Student: The target is a bacterial cytochrome c: MRYLIPLSFLAVLACGDKDTADDSGDAEINAVLALSGDSTSGESIYSAQCASCHGASGEGGVGPALSDEVPEHGDAELLEYIIYGEDTMPAFGQSLSDQEIADVLAYLNATWG

The starting design is an 80-residue minibinder: QKAIELAERIIKRAELSRGNAQGTRNIMLWFINLLRKEGFDDDAQEVQQISDEVDDAEQLAQRFIDHAERVLEKLKAKAQ

Predicted structure:
């Protein structure tokens, strides 16, 4: 099912062609995928932002164990969860920069991928 | 030497304490999403206000850390 987004940033009009984005997928996810992540910086960000819910060693807590989740999902899927949230997990796309998200992804893959 | 080392430990502990508050705020955000999903919108708004107060406290802690870093530089210069 299509996710409905408030139109303040996505000008997808009911009868118009796409104004600012193409059909190639999510622009932020693609931007992050194009970056090189630093897993050392990612570890610091993980400890500050993620460990409270997923555990310092990714063992789970409020959120699921990352030792299970990271191997089961590709980079784009993991980025979708981080940027937009998943179910009750909060979104980080507005609080972390694209580079910081790339760094976290690098840490996740280095540690549990 | 001793003052520099103590100041460094104080700053490191303050940074950890601020980081723990960030983690607590992220737990609150997760709970807000749960509350909204379950239809407890008034409770979600209350927790949102609490999470905003934590963010204000984090900003105050950052101001202390910034000032302490400047004092650390003065301590290092004094030891030269």
């Amino acid at each position: 099912m299509r996710y409905l987004i408030p139109l303040s940033f996505l000008a997808v009009l009911a009868c118009g062609d796409k104004d600012t984005a193409d059909d190639s997928g999510d622009a932020e996810i693609n931007a992050v995928l194009a970056l090189s992540g630093d897993s050392t910086s990612g570890e610091s960000i993980y400890s500050a932002q993620c460990a409270s819910c997923h555990g310092a060693s990714g063992e789970g807590g409020v959120g699921p164990a990352l030792s299970d989740e990271v191997p089961e999902h590709g980079d784009a899927e993991l980025l979708e969860y981080i940027i937009y949230g998943e179910d009750t997990m909060p979104a980080f796309g507005q609080s972390l920069s694209d580079q910081e998200i790339a760094d976290v992804l690098a840490y996740l893959n280095a540690t549990w991928g | 030497q001793k003052a520099i080392e103590l100041a460094e430990r104080i700053i490191k502990r303050a940074e950890l304490s601020r980081g723990n508050a960030q983690g607590t705020r992220n737990i609150m955000l997760w709970f807000i999403n749960l509350l909204r999903k379950e239809g407890f919108d008034d409770d979600a708004q209350e927790v949102q206000q609490i999470s905003d107060e934590v963010d204000d406290a984090e900003q105050l802690a950052q101001r202390f850390i910034d000032h302490a870093e400047r004092v650390l530089e003065k301590l290092k210069a004094k030891a030269q």

How does it sit?

Tutor: Every structure and binding outcome here is computed, not measured. The binder docks through helix 2, where Trp30 lies against target Cys53, Val62, Gly63, Thr88, Met89 and Pro90. Toward one end, binder Gly23 and Asn26 hydrogen-bond to target Ser52 and Gln49, respectively. Toward the other, binder Asn33 hydrogen-bonds to target Thr88, and binder Lys37 forms a salt bridge with target Asp87.

Student: Each step alters the reference, the best binder so far. What does Ser17Asn do?

Tutor: Predicted affinity rises sharply, and this becomes the reference. The helix 1 serine had no stable contact, whereas the longer asparagine reaches target Ser52. Binder Arg9, Ile10 and Arg13 gain contacts with target Gly61, Val62 and Ala51, respectively, though Trp30 loses its bond to the target's Thr88 backbone. Recruiting helix 1 probably explains the gain.

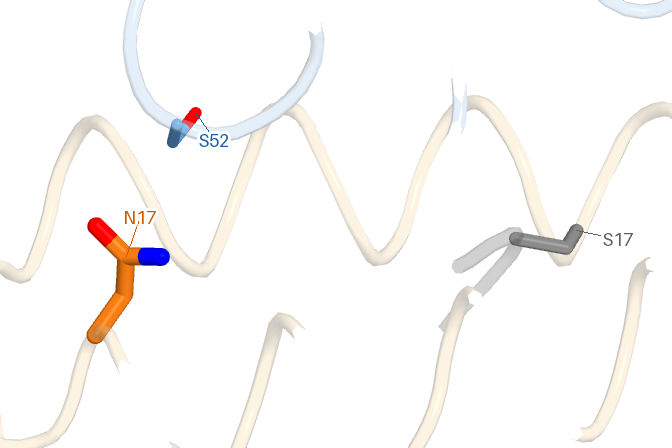
Ser17Asn beside target Ser52, with the old side chain gray, the new one orange and the target blue. Each close-up shows one of several predicted models, with close polar atoms joined by dashes; only those that persist from model to model count as bonds in the text.

Student: What about Asn26Ile with Lys37Trp?

Tutor: Predicted binding is far weaker, with no reliable docking. Asn26 hydrogen-bonded to the side chain and backbone of target Gln49, and Lys37 paired with target Asp87. These hydrophobic replacements presumably cannot supply that polar chemistry, though either could be responsible.

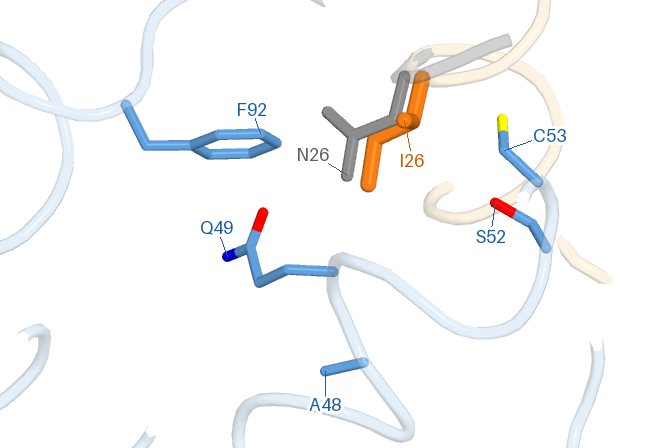
Asn26Ile near target Gln49, Ser52 and Phe92.

Student: And Leu6Ile with Arg9Phe, in helix 1?

Tutor: That is a much poorer predicted binder, and its placement is uncertain. Leu6 only grazed target Val62 and Thr88, while Arg9 donated a hydrogen bond to the target's Gly61 backbone. Phenylalanine cannot do that, and isoleucine's branching may also disturb the helix.

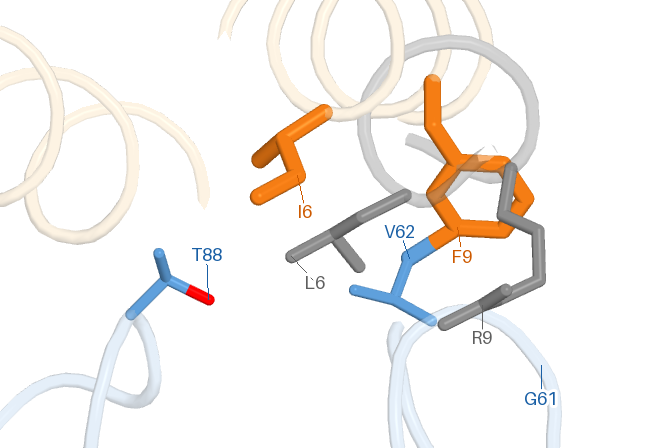
Arg9Phe and Leu6Ile near target Gly61, Val62 and Thr88.

Student: How do Asn17Arg and Leu29Gly fare?

Tutor: Predicted affinity falls steeply, leaving no trustworthy pose. Asn17 rested on target Ser52, and Leu29, in helix 2, on target Pro90. Arginine may crowd the first site, while glycine removes a hydrophobic side chain and may loosen the helix.

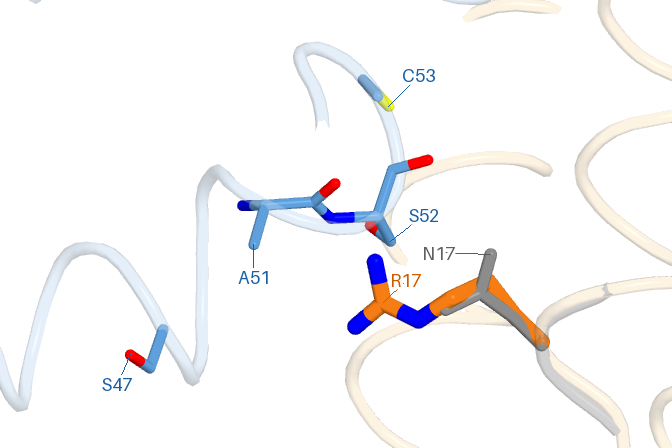
Asn17Arg near target Ala51 and Ser52.

Student: What does Leu34Asp do alone?

Tutor: The design is predicted to bind far more weakly, and no clear complex emerges. Leu34, in helix 2, only brushed target Thr88, so that contact explains little. Perhaps aspartate disrupts the binder's own packing or is repelled by target Asp87.

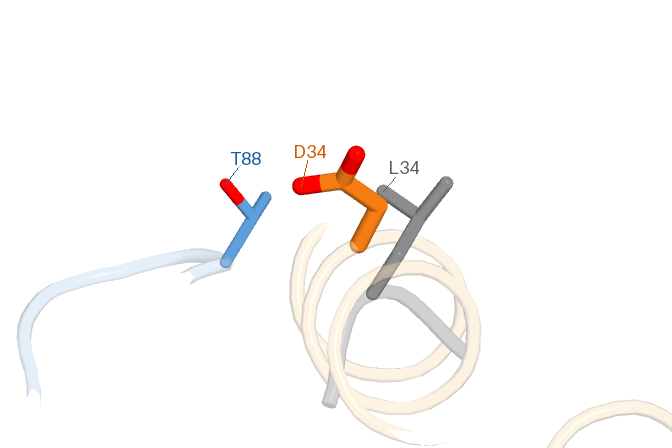
Leu34Asp beside target Thr88.

Student: What follows from Arg13Gln with Ile32Gln?

Tutor: Predicted binding is stronger, so both swaps enter the reference. Gln13 gives up arginine's hydrogen bonds to the backbone of target Ala51 and Ser52 but still lies against target Gly61 and Val62. Binder Arg9 gains a bond to the Val62 backbone. Position 32, in helix 2, has no lasting target contact before or after. Helix 1 may settle better, but neither swap can take sole credit.

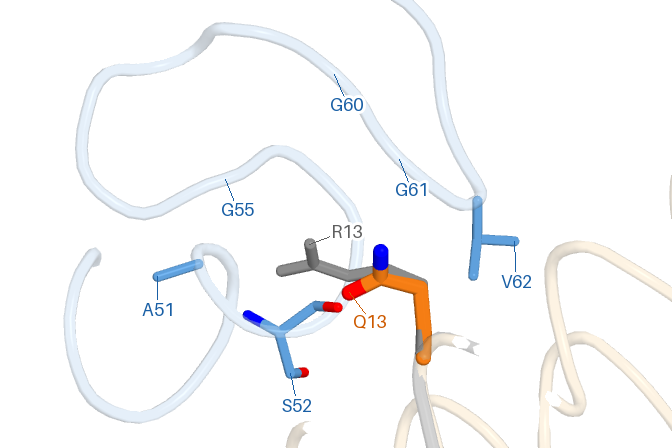
Arg13Gln near target Ala51, Ser52, Gly61 and Val62.

Student: And Ile10Val with Leu34Ala?

Tutor: This is expected to be a much weaker binder, with no dependable pose. Ile10 pressed against target Val62, and Leu34 skimmed target Thr88. Shortening both may leave gaps at the interface or within the binder.

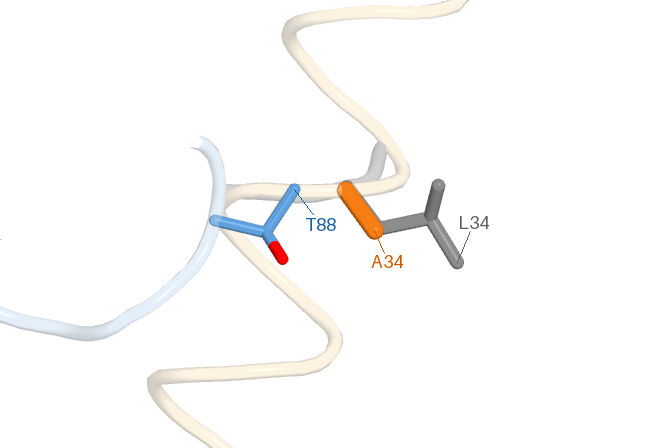
Leu34Ala beside target Thr88.

Student: What about the step with Thr24Ile and Ser51Asp?

Tutor: Predicted affinity is essentially unchanged, so the reference stays. These binder positions, in helices 2 and 3, make no persistent target contact in either form. Binder Leu6 gains packing against target Val62, and Arg9 against target Gly61, without evident benefit.

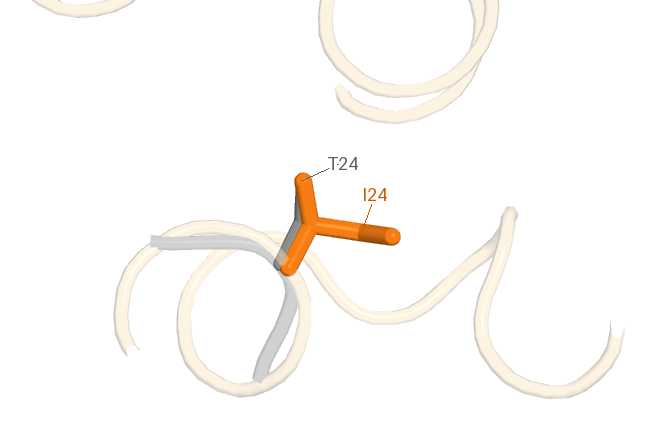
Thr24Ile, with no target residue close enough to draw.

Student: How does Leu29Tyr do?

Tutor: It makes a far poorer predicted binder that cannot be placed reliably. Leucine sat against the nonpolar ring of target Pro90. Tyrosine often pairs well with proline, but here it may be too bulky or rigid.

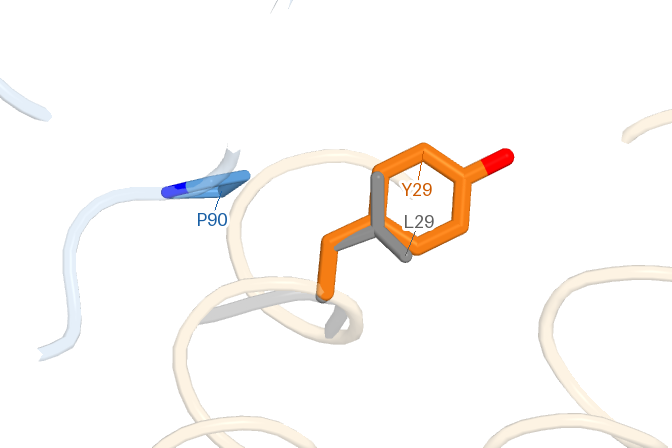
Leu29Tyr beside target Pro90.

Student: And Gln22Leu with Gly23Phe, in helix 2?

Tutor: Predicted binding is much weaker, and the docking is unresolved. Gln22 leaned on target Gln49, while the Gly23 backbone hydrogen-bonded to target Ser52. A phenyl ring could block that close approach, though losing the polar glutamine may also matter.

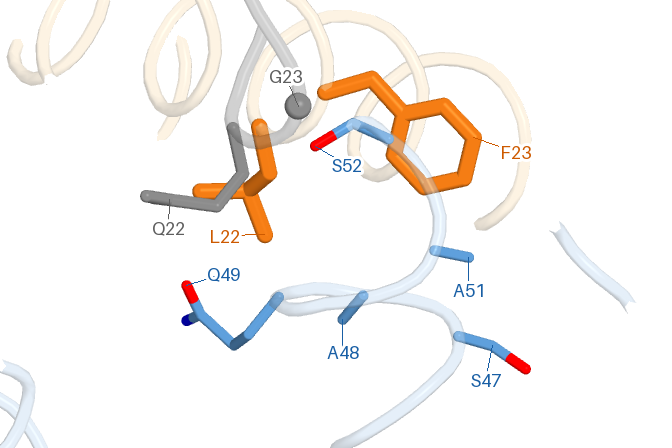
Gly23Phe and Gln22Leu near target Ala48, Gln49 and Ser52.

Student: What happens with Asn26Asp?

Tutor: Predicted affinity falls a long way. Asparagine hydrogen-bonded to target Gln49 and rested against Phe92, whereas aspartate only grazes target Ala48, Gln49 and Pro90. Binder Asn17 and Gly23 lose their contacts with target Ser52, and Gln13 loses target Gly61, although Leu6 gains target Val62. Aspartate has nearly the same shape, so the likely cause is its charge or its missing hydrogen-bond donor.

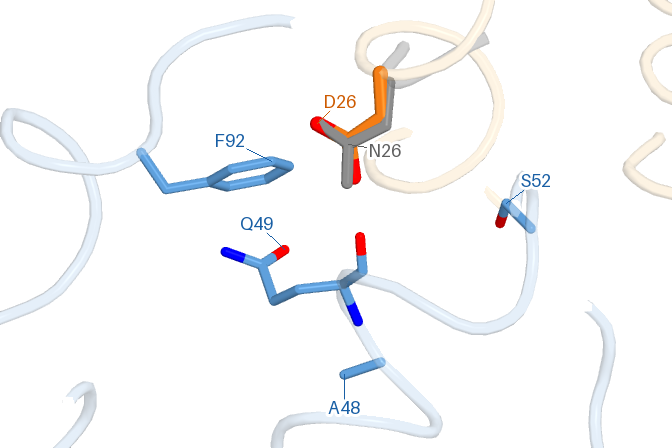
Asn26Asp near target Ala48, Gln49 and Phe92.

Student: What about Ile10Val by itself?

Tutor: It is predicted to bind far more weakly, with no convincing pose. Valine is just one carbon smaller, which suggests that the fit against target Val62 needs isoleucine's reach. This swap could also account for the earlier result with Leu34Ala, so alanine's own effect remains unknown.

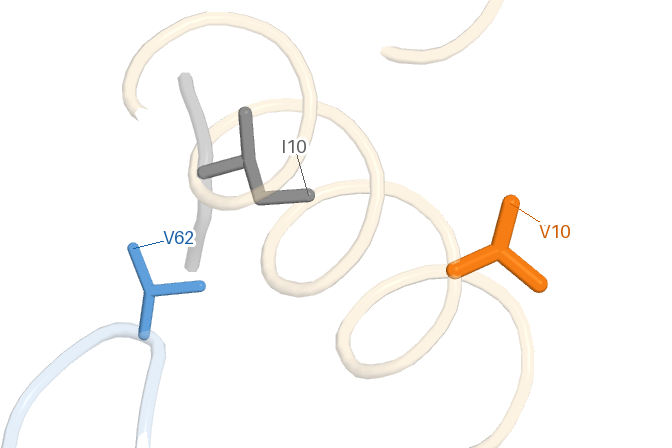
Ile10Val beside target Val62.

Student: And Lys2Ser with Glu69Gln?

Tutor: The design is predicted to bind more tightly and becomes the reference. Neither position 2, in a loop, nor position 69, in helix 4, holds a steady target contact before or after, so the contacts do not explain the gain.

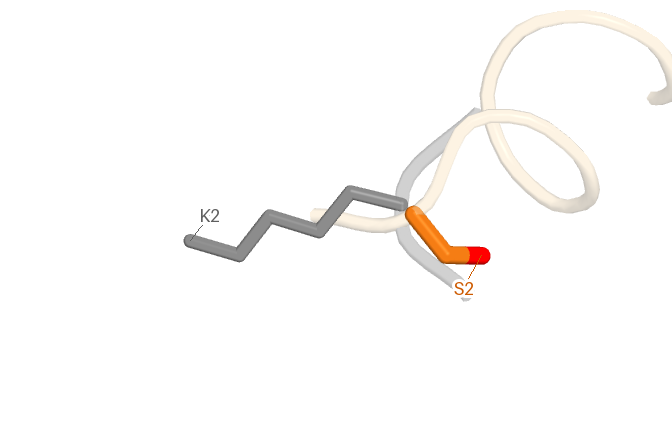
Lys2Ser, with no target residue close enough to draw.

Student: How do Arg9Thr and Gly23Leu fare?

Tutor: They give a much poorer predicted binder with no settled placement. Threonine is probably too short to copy arginine's bonds to the backbone of target Gly61 and Val62. Leucine may also intrude where glycine approached target Ser52.

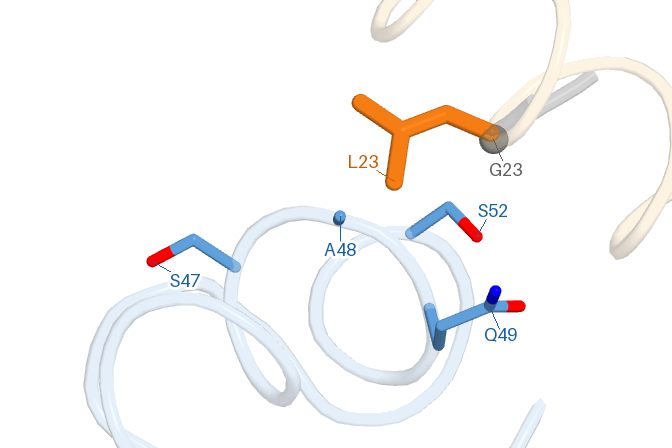
Gly23Leu near target Ala48, Gln49 and Ser52.

Student: What about Arg9Gln with Gln22Ser?

Tutor: Predicted binding is weaker. Gln9 lies against target Gly61 and Val62 and keeps the backbone bond to Gly61, but loses the one to Val62. Ser22 trades packing against target Gln49 for a bond to the target's Ala48 backbone, and binder Gln13 loses touch with target Gly61. The new contacts apparently do not repay the losses.

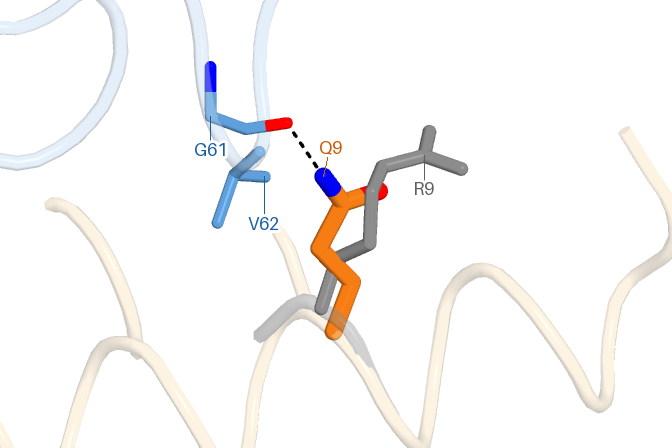
Arg9Gln beside target Gly61 and Val62.

Student: And Gly23Ser with Asn26Asp?

Tutor: Predicted affinity drops sharply, and no credible complex forms. These positions supplied hydrogen bonds to target Ser52 and Gln49. Asn26Asp was already very damaging alone, so this step cannot tell us whether serine fits at 23.

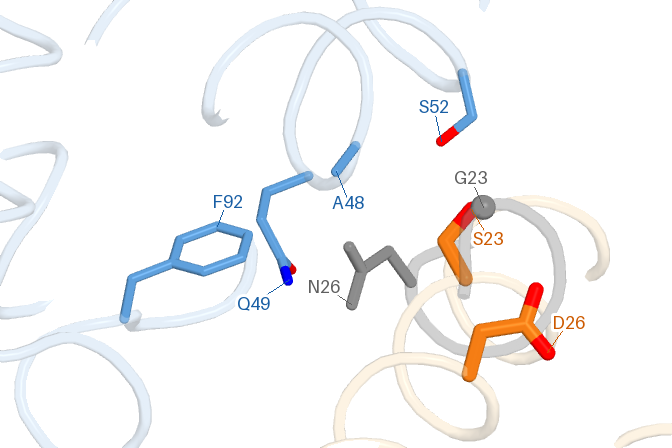
Asn26Asp and Gly23Ser near target Gln49, Ser52 and Phe92.

Student: What do Asn26Ser and Leu34Ile do?

Tutor: The result is expected to be a far weaker binder, with its pose undetermined. Serine may fall short of target Gln49 and Phe92, which asparagine reached. Leu34 hardly met target Thr88, but isoleucine could alter the binder's internal packing.

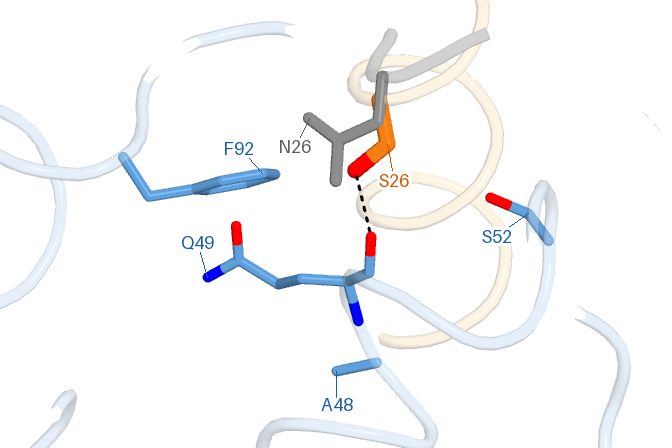
Asn26Ser near target Gln49 and Phe92.

Student: And Ile10Phe with Trp30Val?

Tutor: Predicted binding is far weaker, without a reliable arrangement. Valine is unlikely to cover tryptophan's broad patch, and its side chain cannot hydrogen-bond to target Thr88. Phenylalanine may meanwhile overfill isoleucine's place against target Val62.

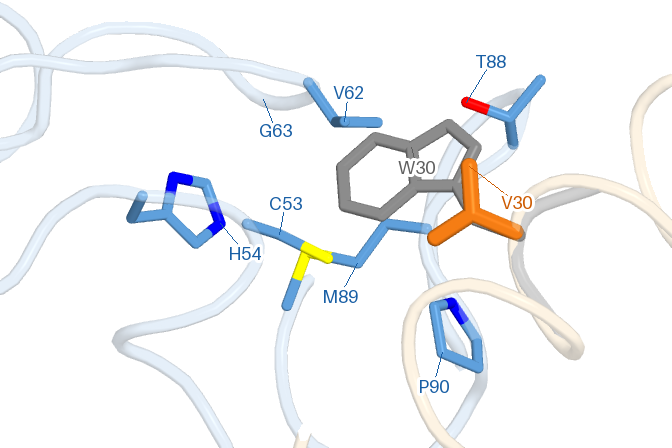
Trp30Val near target Cys53, Val62, Thr88 and Pro90.

Student: Which design is best overall?

Tutor: The one carrying Lys2Ser, Arg13Gln, Ser17Asn, Ile32Gln and Glu69Gln: QSAIELAERIIKQAELNRGNAQGTRNIMLWFQNLLRKEGFDDDAQEVQQISDEVDDAEQLAQRFIDHAQRVLEKLKAKAQ

It is predicted to bind far more tightly than the start, through a confidently modelled interface on helices 1 and 2.

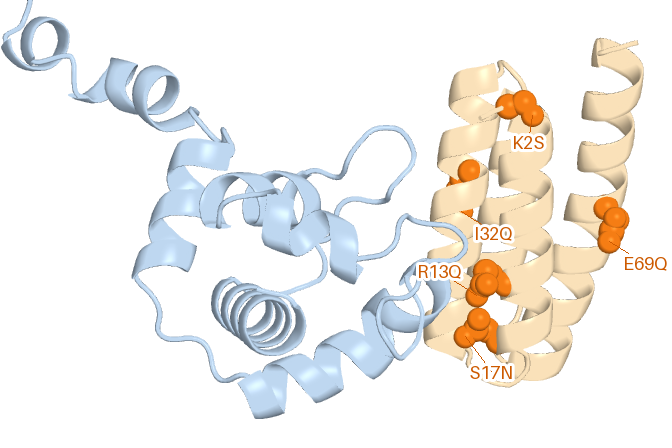
The final complex, with the target pale blue, the binder pale orange and the changed side chains as orange spheres.

Student: So what does this target want from a binder?

Tutor: The predictions favor closely fitted hydrophobic side chains bordered by hydrogen bonds. Single swaps give the clearest evidence: asparagine at 17 against target Ser52, asparagine's neutral amide at 26 for target Gln49, isoleucine at 10 against target Val62, and leucine at 29 against target Pro90. They argue against valine at 10, tyrosine at 29, and aspartate at 26 or 34.

Less directly, contacts and paired swaps support the binder's broad Trp30 ring at the center, tiny Gly23 beside target Ser52, and long Arg9 donating bonds to the target's Gly61 and Val62 backbone. Binder Gln13, Gln22, Asn33 and Lys37 complete the polar rim. The predictions favor keeping both helices engaged, and appear to disfavor bulk at 23 or shorter side chains at 9 and 30.